The binder covers a largely helical surface of the bacterial ribonuclease VapC, where aromatic and aliphatic side chains lie among charged ones.

Target sequence: MSLFVDTSVWSLFLRRDQPADLPEIVALRRALESGERIVMTGLVLQELLQGFSGPKAREQIIDRFAAFPLLAANREDYIAAAALRNDCRKHGVQSGTIDALIAQLCVHHDLTLLTTDGDFSHIAKWCALRLWRQ

Starting minibinder, 69 residues: MSERFRRLVRRTRRRVREAVESPLAAERAKQSIAALLLRADQTGSPRLAALAERLAERFRRERERRRRR

Folding the sequences together gives this model.
Amino acid sequence: MSLFVDTSVWSLFLRRDQPADLPEIVALRRALESGERIVMTGLVLQELLQGFSGPKAREQIIDRFAAFPLLAANREDYIAAAALRNDCRKHGVQSGTIDALIAQLCVHHDLTLLTTDGDFSHIAKWCALRLWRQ
Amino acid sequence: MSERFRRLVRRTRRRVREAVESPLAAERAKQSIAALLLRADQTGSPRLAALAERLAERFRRERERRRRR
């Protein structure tokens, strides 16, 4: 199984006071221990670095995350993400520009999205997005 | 230390040993080291963090030697 792990899960996992019992944190822990493929975008890495103020913490994130592939969107991904967001809006689902892009990248690359953001459950009604579930 | 963590340590040691065999093996070792470091940090254990750092250092030294050849 290949996981796309977004900022919501990574930021909780990396906090010193992490909520150890959340199912998404347990899932990430297990994926790391089993050697499952873990993927993110450059936007996720950027958000993580913005959220950690200490230069030592930022250096550790840069070093450790260098091993994880960063997906880049191609032209077709941007076009499909825009169409997805428009489709969501037509059906009363408010999706962010970034959330639609993440959903599209997960569909394109056949990835399971691990997130704590409930908005993706609504987006998944309008695309072939797979969400990690307990 | 959990059994899953012990398995991760064993896999990481093996992949570090194998890393000199190919660029693909080196990438597998890098990913395994990153996973071990992240899990060790999560435990809060200085001993597990030191273990993970020793494996990371061993990997870096082997890559240094390979580049000189």

The target's Trp10, Phe13, Leu32 and Phe68 offer nonpolar contact, while its Arg29, Glu33, Asp63 and Arg64 supply charge. The binder meets this surface mainly with helix 2. All structures and binding effects described here are computed, and none has been measured. Each variant is compared with the parent sequence, meaning the best design up to that point.

## Variant 1: K30H

Is K30H, in binder helix 2, positive, negative or null for affinity?

Prediction: Positive, most likely. Lys30 only grazes the target's Ala67, whereas His30 rests against both Ala66 and Ala67. A compact ring may cover these small side chains better than a flexible lysine does. K30H joins the parent sequence.

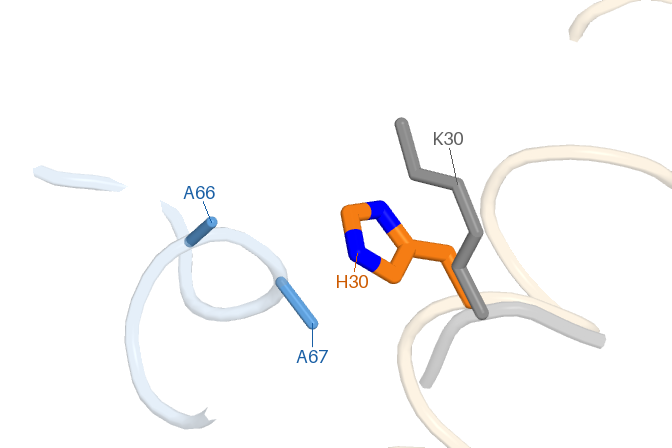
K30H beside target Ala66 and Ala67, with the old side chain in gray, the new one in orange and target residues in blue. Dashes in these pictures mark polar contacts in a single prediction; a bond that most other predictions lack is treated as absent in the text.

## Variant 2: L8F

Does L8F, in helix 1, compromise binding?

Prediction: No, binding stays about the same. Phe8 leans on target Glu33 as Leu8 does, so the larger ring finds no new partner, although some contacts shift elsewhere. The parent keeps Leu8.

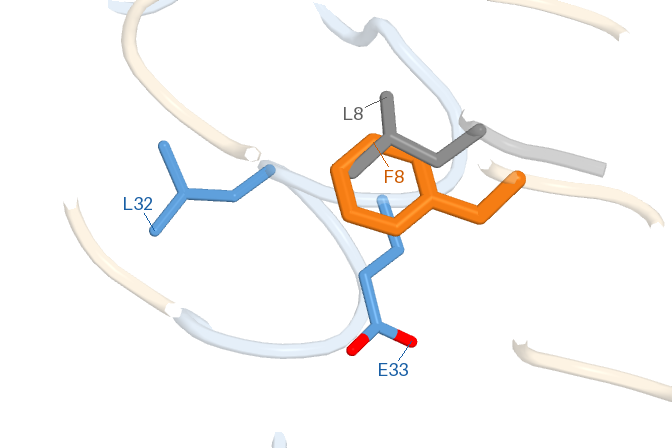
L8F with target Leu32 and Glu33.

## Variant 3: L37D

How does L37D, in helix 2, affect the thermodynamic favourability of binding?

Prediction: It goes down. Leu37 lies against target Arg64, and Asp37 trades that packing for a salt bridge. The bridge may not repay the cost of stripping water from a carboxylate, especially near the target's acidic Asp63. Leu37 stays.

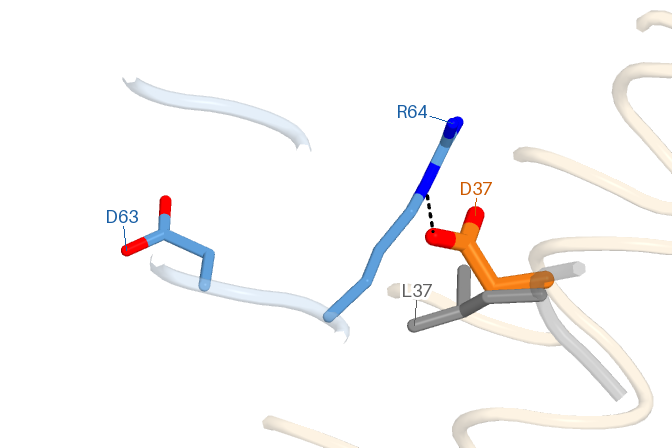
L37D with target Asp63 and Arg64.

## Variant 4: L37E

Put plainly, does L37E help or harm binding?

Prediction: It harms. The longer Glu37 both touches target Arg64 and forms a salt bridge with it, but also brings its charge close to target Asp63. Both acids lose despite pairing with the arginine, which suggests that negative charge suits this position poorly. The parent is unchanged.

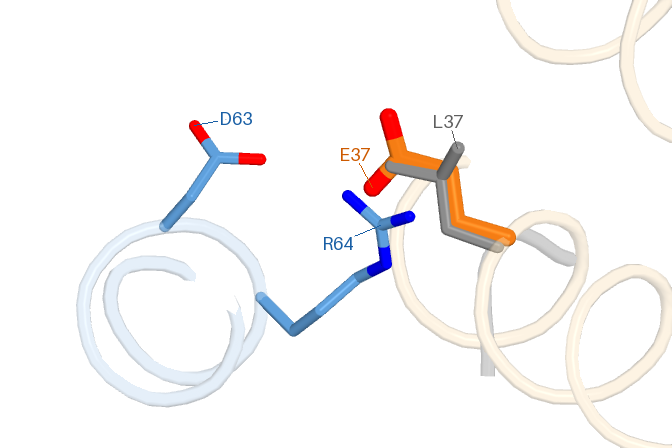
L37E beside target Asp63 and Arg64.

## Variant 5: R39W

Would you rate R39W, in helix 2, as positive, negative or null for affinity?

Prediction: Negative, most likely. Arg39 lies across the target's Arg29, Leu32 and Glu33, forming a salt bridge with Glu33 while sitting near the like charge of Arg29. Trp39 retains only packing against Glu33, perhaps because its bulky double ring cannot settle into the same space. The substitution is dropped.

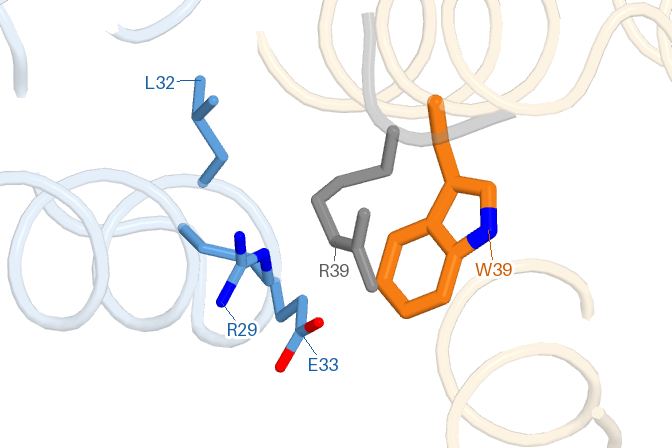
R39W with target Arg29, Leu32 and Glu33.

## Variant 6: A34D

Is binding compromised by A34D, in helix 2?

Prediction: Yes, severely. Ala34 makes only light contact with the target's Arg64, Ala67 and Phe68. The Asp34 variant cannot be placed reliably on the target, so its contacts are unknown. A reasonable inference is that alanine occupies a tight spot with no room for a larger, charged group. Ala34 stays.

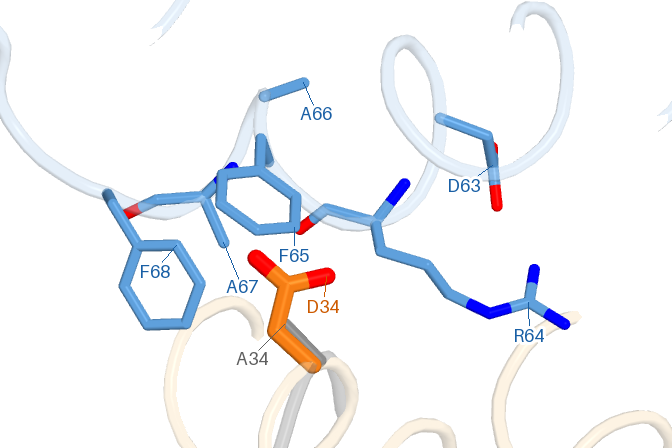
A34D, laid onto the parent's pose, with target residues Asp63 through Phe68.

## Variant 7: R11W

What does R11W, in helix 1, do to the thermodynamic favourability of binding?

Prediction: It lowers it. Arg11 hydrogen-bonds to the backbone of target Glu33 and touches Ser34. Trp11 gives up both interactions and rests against Glu33, while binder Gln42 loses contact with target Gln18. The large, rigid ring may disturb how the binder sits. The parent keeps Arg11.

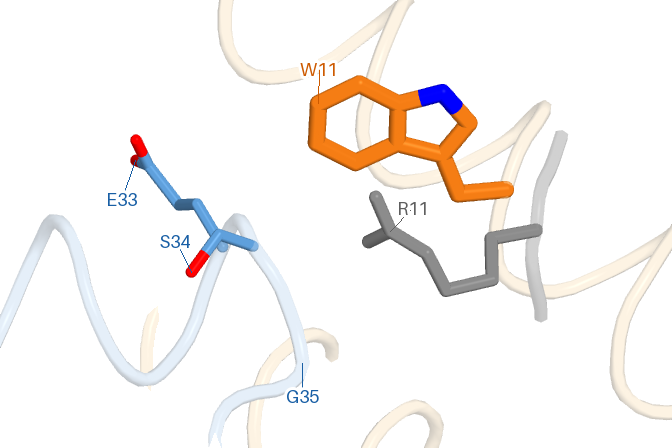
R11W with target Glu33, Ser34 and Gly35.

## Variant 8: H30Y

Does H30Y help binding or harm it?

Prediction: It harms. Tyr30 covers the same target residues as His30, Ala66 and Ala67, and elsewhere binder Gln42 stops packing against target Gln18. The local contacts do not explain the decline, though the smaller ring may simply fit better. His30 is retained.

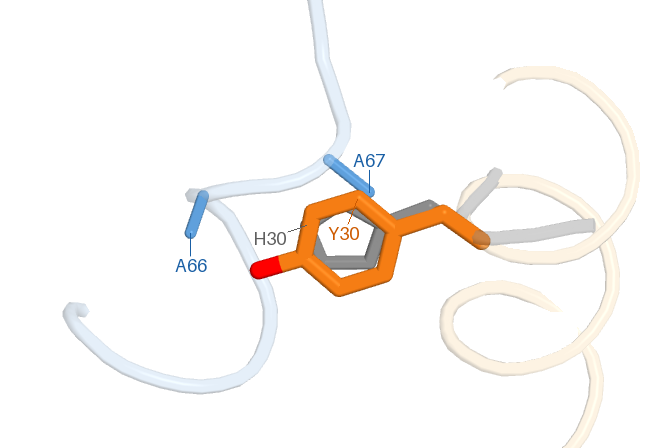
H30Y with target Ala66 and Ala67.

## Variant 9: R39F

Is R39F positive, negative or null for affinity?

Prediction: Strongly positive, most likely. Phe39 keeps arginine's packing against the target's Arg29, Leu32 and Glu33, shedding both the salt bridge and the repulsion from Arg29. A phenyl ring seems to fit the leucine and the hydrocarbon stems of its charged neighbours as tryptophan does not. Elsewhere, binder Arg4 and Glu27 gain salt bridges to target Glu33 and Arg37, but these also appear with R39W and so are unlikely to explain the gain alone. R39F is carried forward.

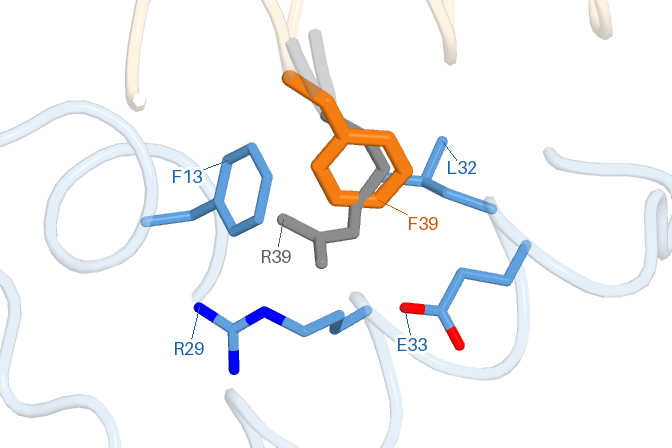
R39F with target Phe13, Arg29, Leu32 and Glu33.

## Variant 10: F39D

Does F39D compromise binding?

Prediction: Yes, binding is compromised. Asp39 forms a salt bridge with target Arg29 but gives up the ring's packing against Arg29, Leu32 and Glu33. Complementary charge appears to be worth less here than nonpolar coverage. Phe39 stays.

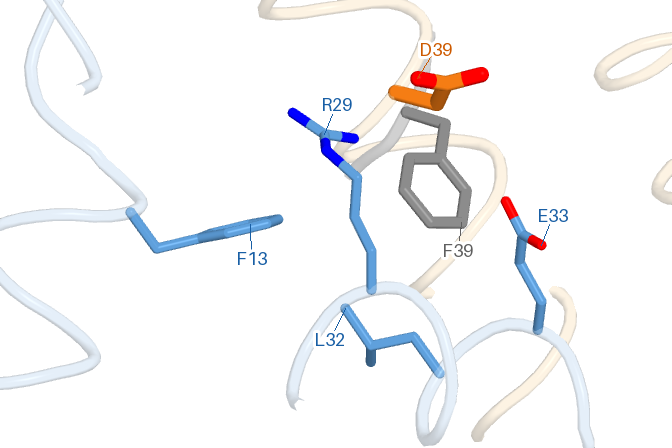
F39D with target Phe13, Arg29, Leu32 and Glu33.

## Variant 11: F39N

How is the thermodynamic favourability of binding affected by F39N?

Prediction: It falls sharply. Asn39 merely brushes target Arg29 and Glu33 and no longer reaches Leu32. It offers neither phenylalanine's packing nor aspartate's salt bridge, which may explain the size of the loss. The parent again keeps Phe39.

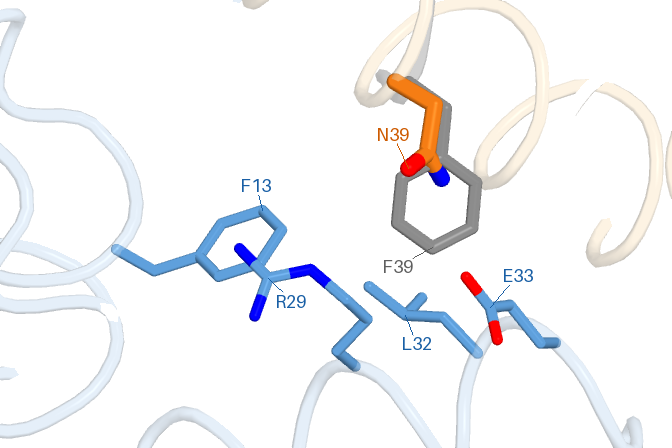
F39N beside target Phe13, Arg29, Leu32 and Glu33.

## Variant 12: R11L

In plain terms, does R11L help or harm binding?

Prediction: It helps. Leu11 loses arginine's hydrogen bond to the target backbone and only skims Glu33, Ser34 and Gly35, so new contacts do not account for the gain. Given the tryptophan result, this position may be better off with less bulk. R11L enters the parent sequence.

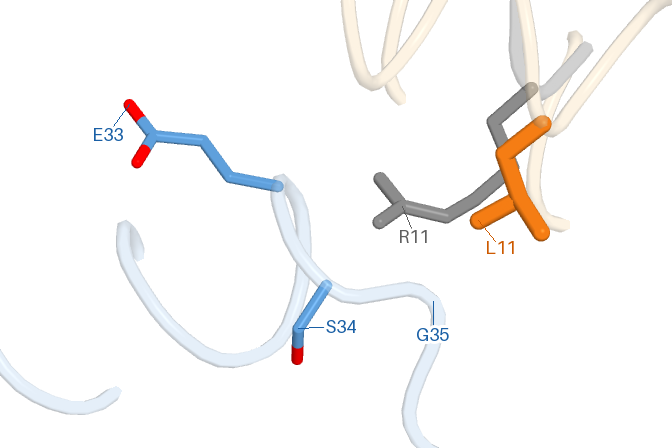
R11L with target Glu33, Ser34 and Gly35.

## Variant 13: S32T

How does S32T, in helix 2, rate for affinity: positive, negative or null?

Prediction: Null, most likely. Binder Ser32 has no consistent partner on the target, and Thr32 just reaches target Gly35. The added methyl group seems too peripheral to matter, and Ser32 remains.

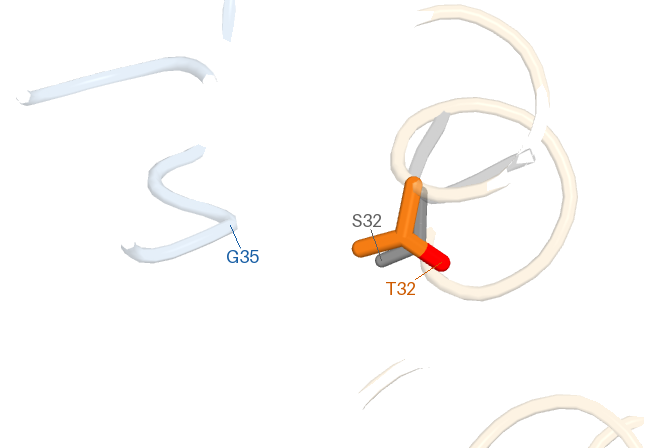
S32T with target Gly35.

## Variant 14: L38S

Does L38S, in helix 2, compromise binding?

Prediction: Yes, and by a wide margin. Leu38 nestles among the target's Trp10, Leu32, Arg64 and Phe68. With Ser38, no dependable bound arrangement emerges. A small polar side chain probably leaves this hydrophobic hollow unfilled, depriving the binder of an anchor. Leu38 is kept.

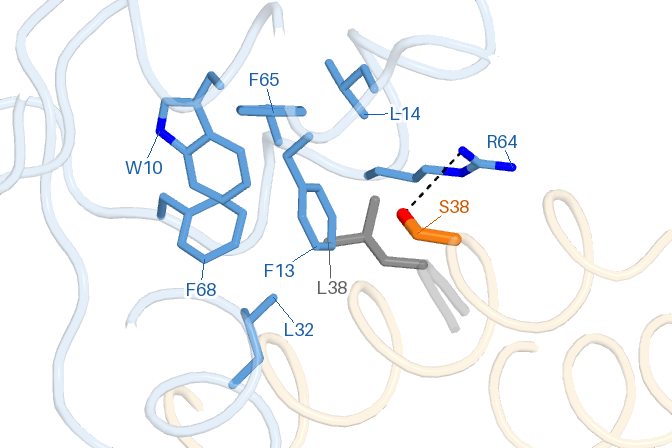
L38S with target Trp10, Phe13, Leu14, Leu32, Arg64, Phe65 and Phe68.

## Variant 15: L37F

How does L37F affect the thermodynamic favourability of binding?

Prediction: It is essentially unaffected. Phe37 lies against target Arg64 just as Leu37 does, and the other contacts hold. The position appears to accept a larger nonpolar group without rewarding it. The parent keeps Leu37.

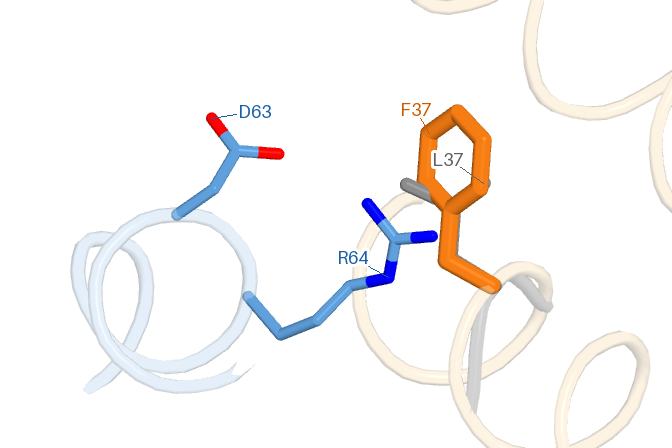
L37F with target Asp63 and Arg64.

## Variant 16: L37A

Does L37A help or harm binding?

Prediction: Neither, really. Even Ala37 maintains the contact with target Arg64, and binder Asp41 gains a hydrogen bond to target Gln60. Since size matters so little here, the losses with aspartate and glutamate probably reflect their charge. L37A is not adopted.

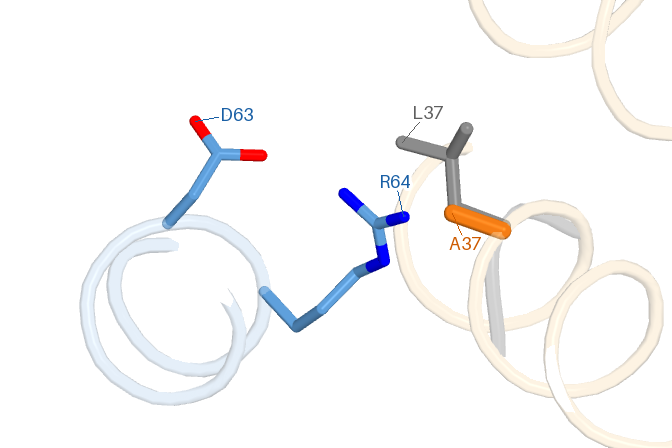
L37A beside target Asp63 and Arg64.

## Variant 17: D41P

Would you rate D41P, in helix 2, as positive, negative or null for affinity?

Prediction: Strongly negative, most likely. Asp41 forms a salt bridge with target Arg64, whereas Pro41 makes no lasting contact with the target. Proline also lacks the backbone amide hydrogen that a helix relies on, so it may distort helix 2. This variant cannot separate the two effects. Asp41 stays.

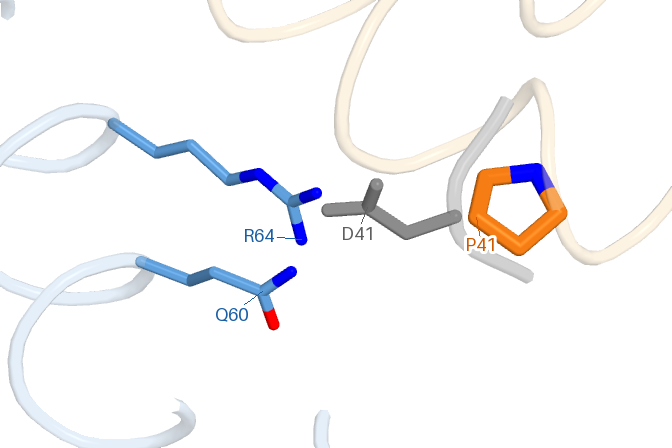
D41P with target Gln60 and Arg64.

## Variant 18: L11A

Is binding compromised by L11A?

Prediction: No, binding is intact. Ala11 loses leucine's faint contacts with target Glu33, Ser34 and Gly35, and binder Arg15 shifts its hydrogen bond from the backbone of Gly35 to that of Ser34. This suggests that R11L owes its gain more to removing arginine than to adding leucine. The parent keeps Leu11.

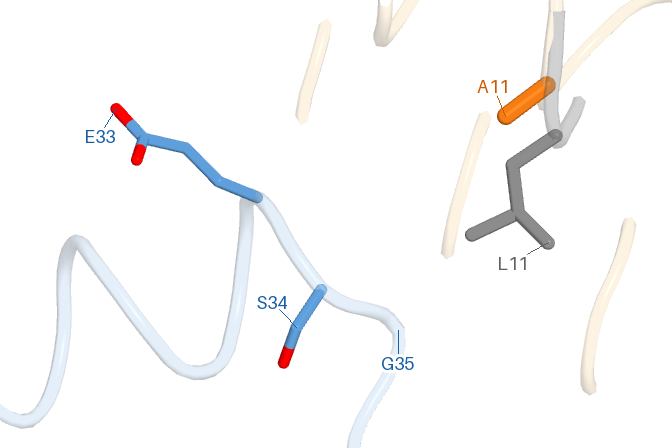
L11A with target Glu33, Ser34 and Gly35.

## The resulting design and what the target favours

The best design carries K30H+R39F+R11L and is predicted to bind far better than the starting sequence, with a confidently modelled interface.

Final sequence: MSERFRRLVRLTRRRVREAVESPLAAERAHQSIAALLLFADQTGSPRLAALAERLAERFRRERERRRRR

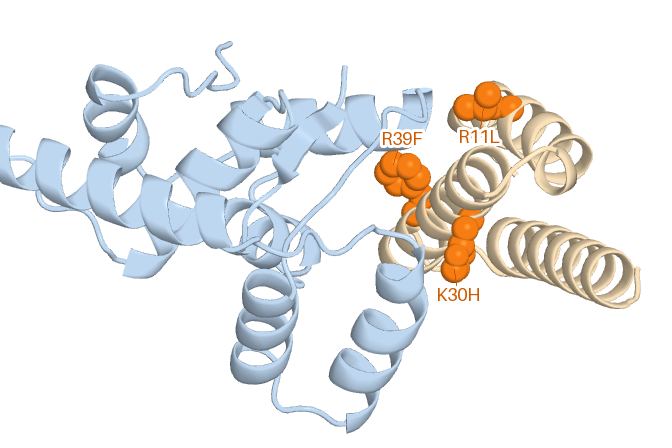
The whole final complex, with the target in pale blue, the binder in pale orange and the substituted Leu11, His30 and Phe39 side chains as orange spheres.

The predictions favour an interface carried by nonpolar side chains on binder helix 2. Leucine at position 38 fits among the target's Trp10, Leu32, Arg64 and Phe68, and phenylalanine at 39 spans its Arg29, Leu32 and Glu33. Alanine suits position 34, and histidine at 30 does better than lysine or tyrosine against target Ala66 and Ala67. Binder Asp41 is worth keeping opposite target Arg64, although the value of that salt bridge alone is untested.

Binder position 37 accepts nonpolar side chains from alanine to phenylalanine, while position 11 does best with a small or medium aliphatic one. The predictions argue against aspartate at 34, either acid at 37, serine at 38, short polar side chains at 39, tryptophan at 11 or 39, and proline at 41. Although the target's arginines invite salt bridges, the modelled binding favours nonpolar contact with them at binder positions 37 and 39.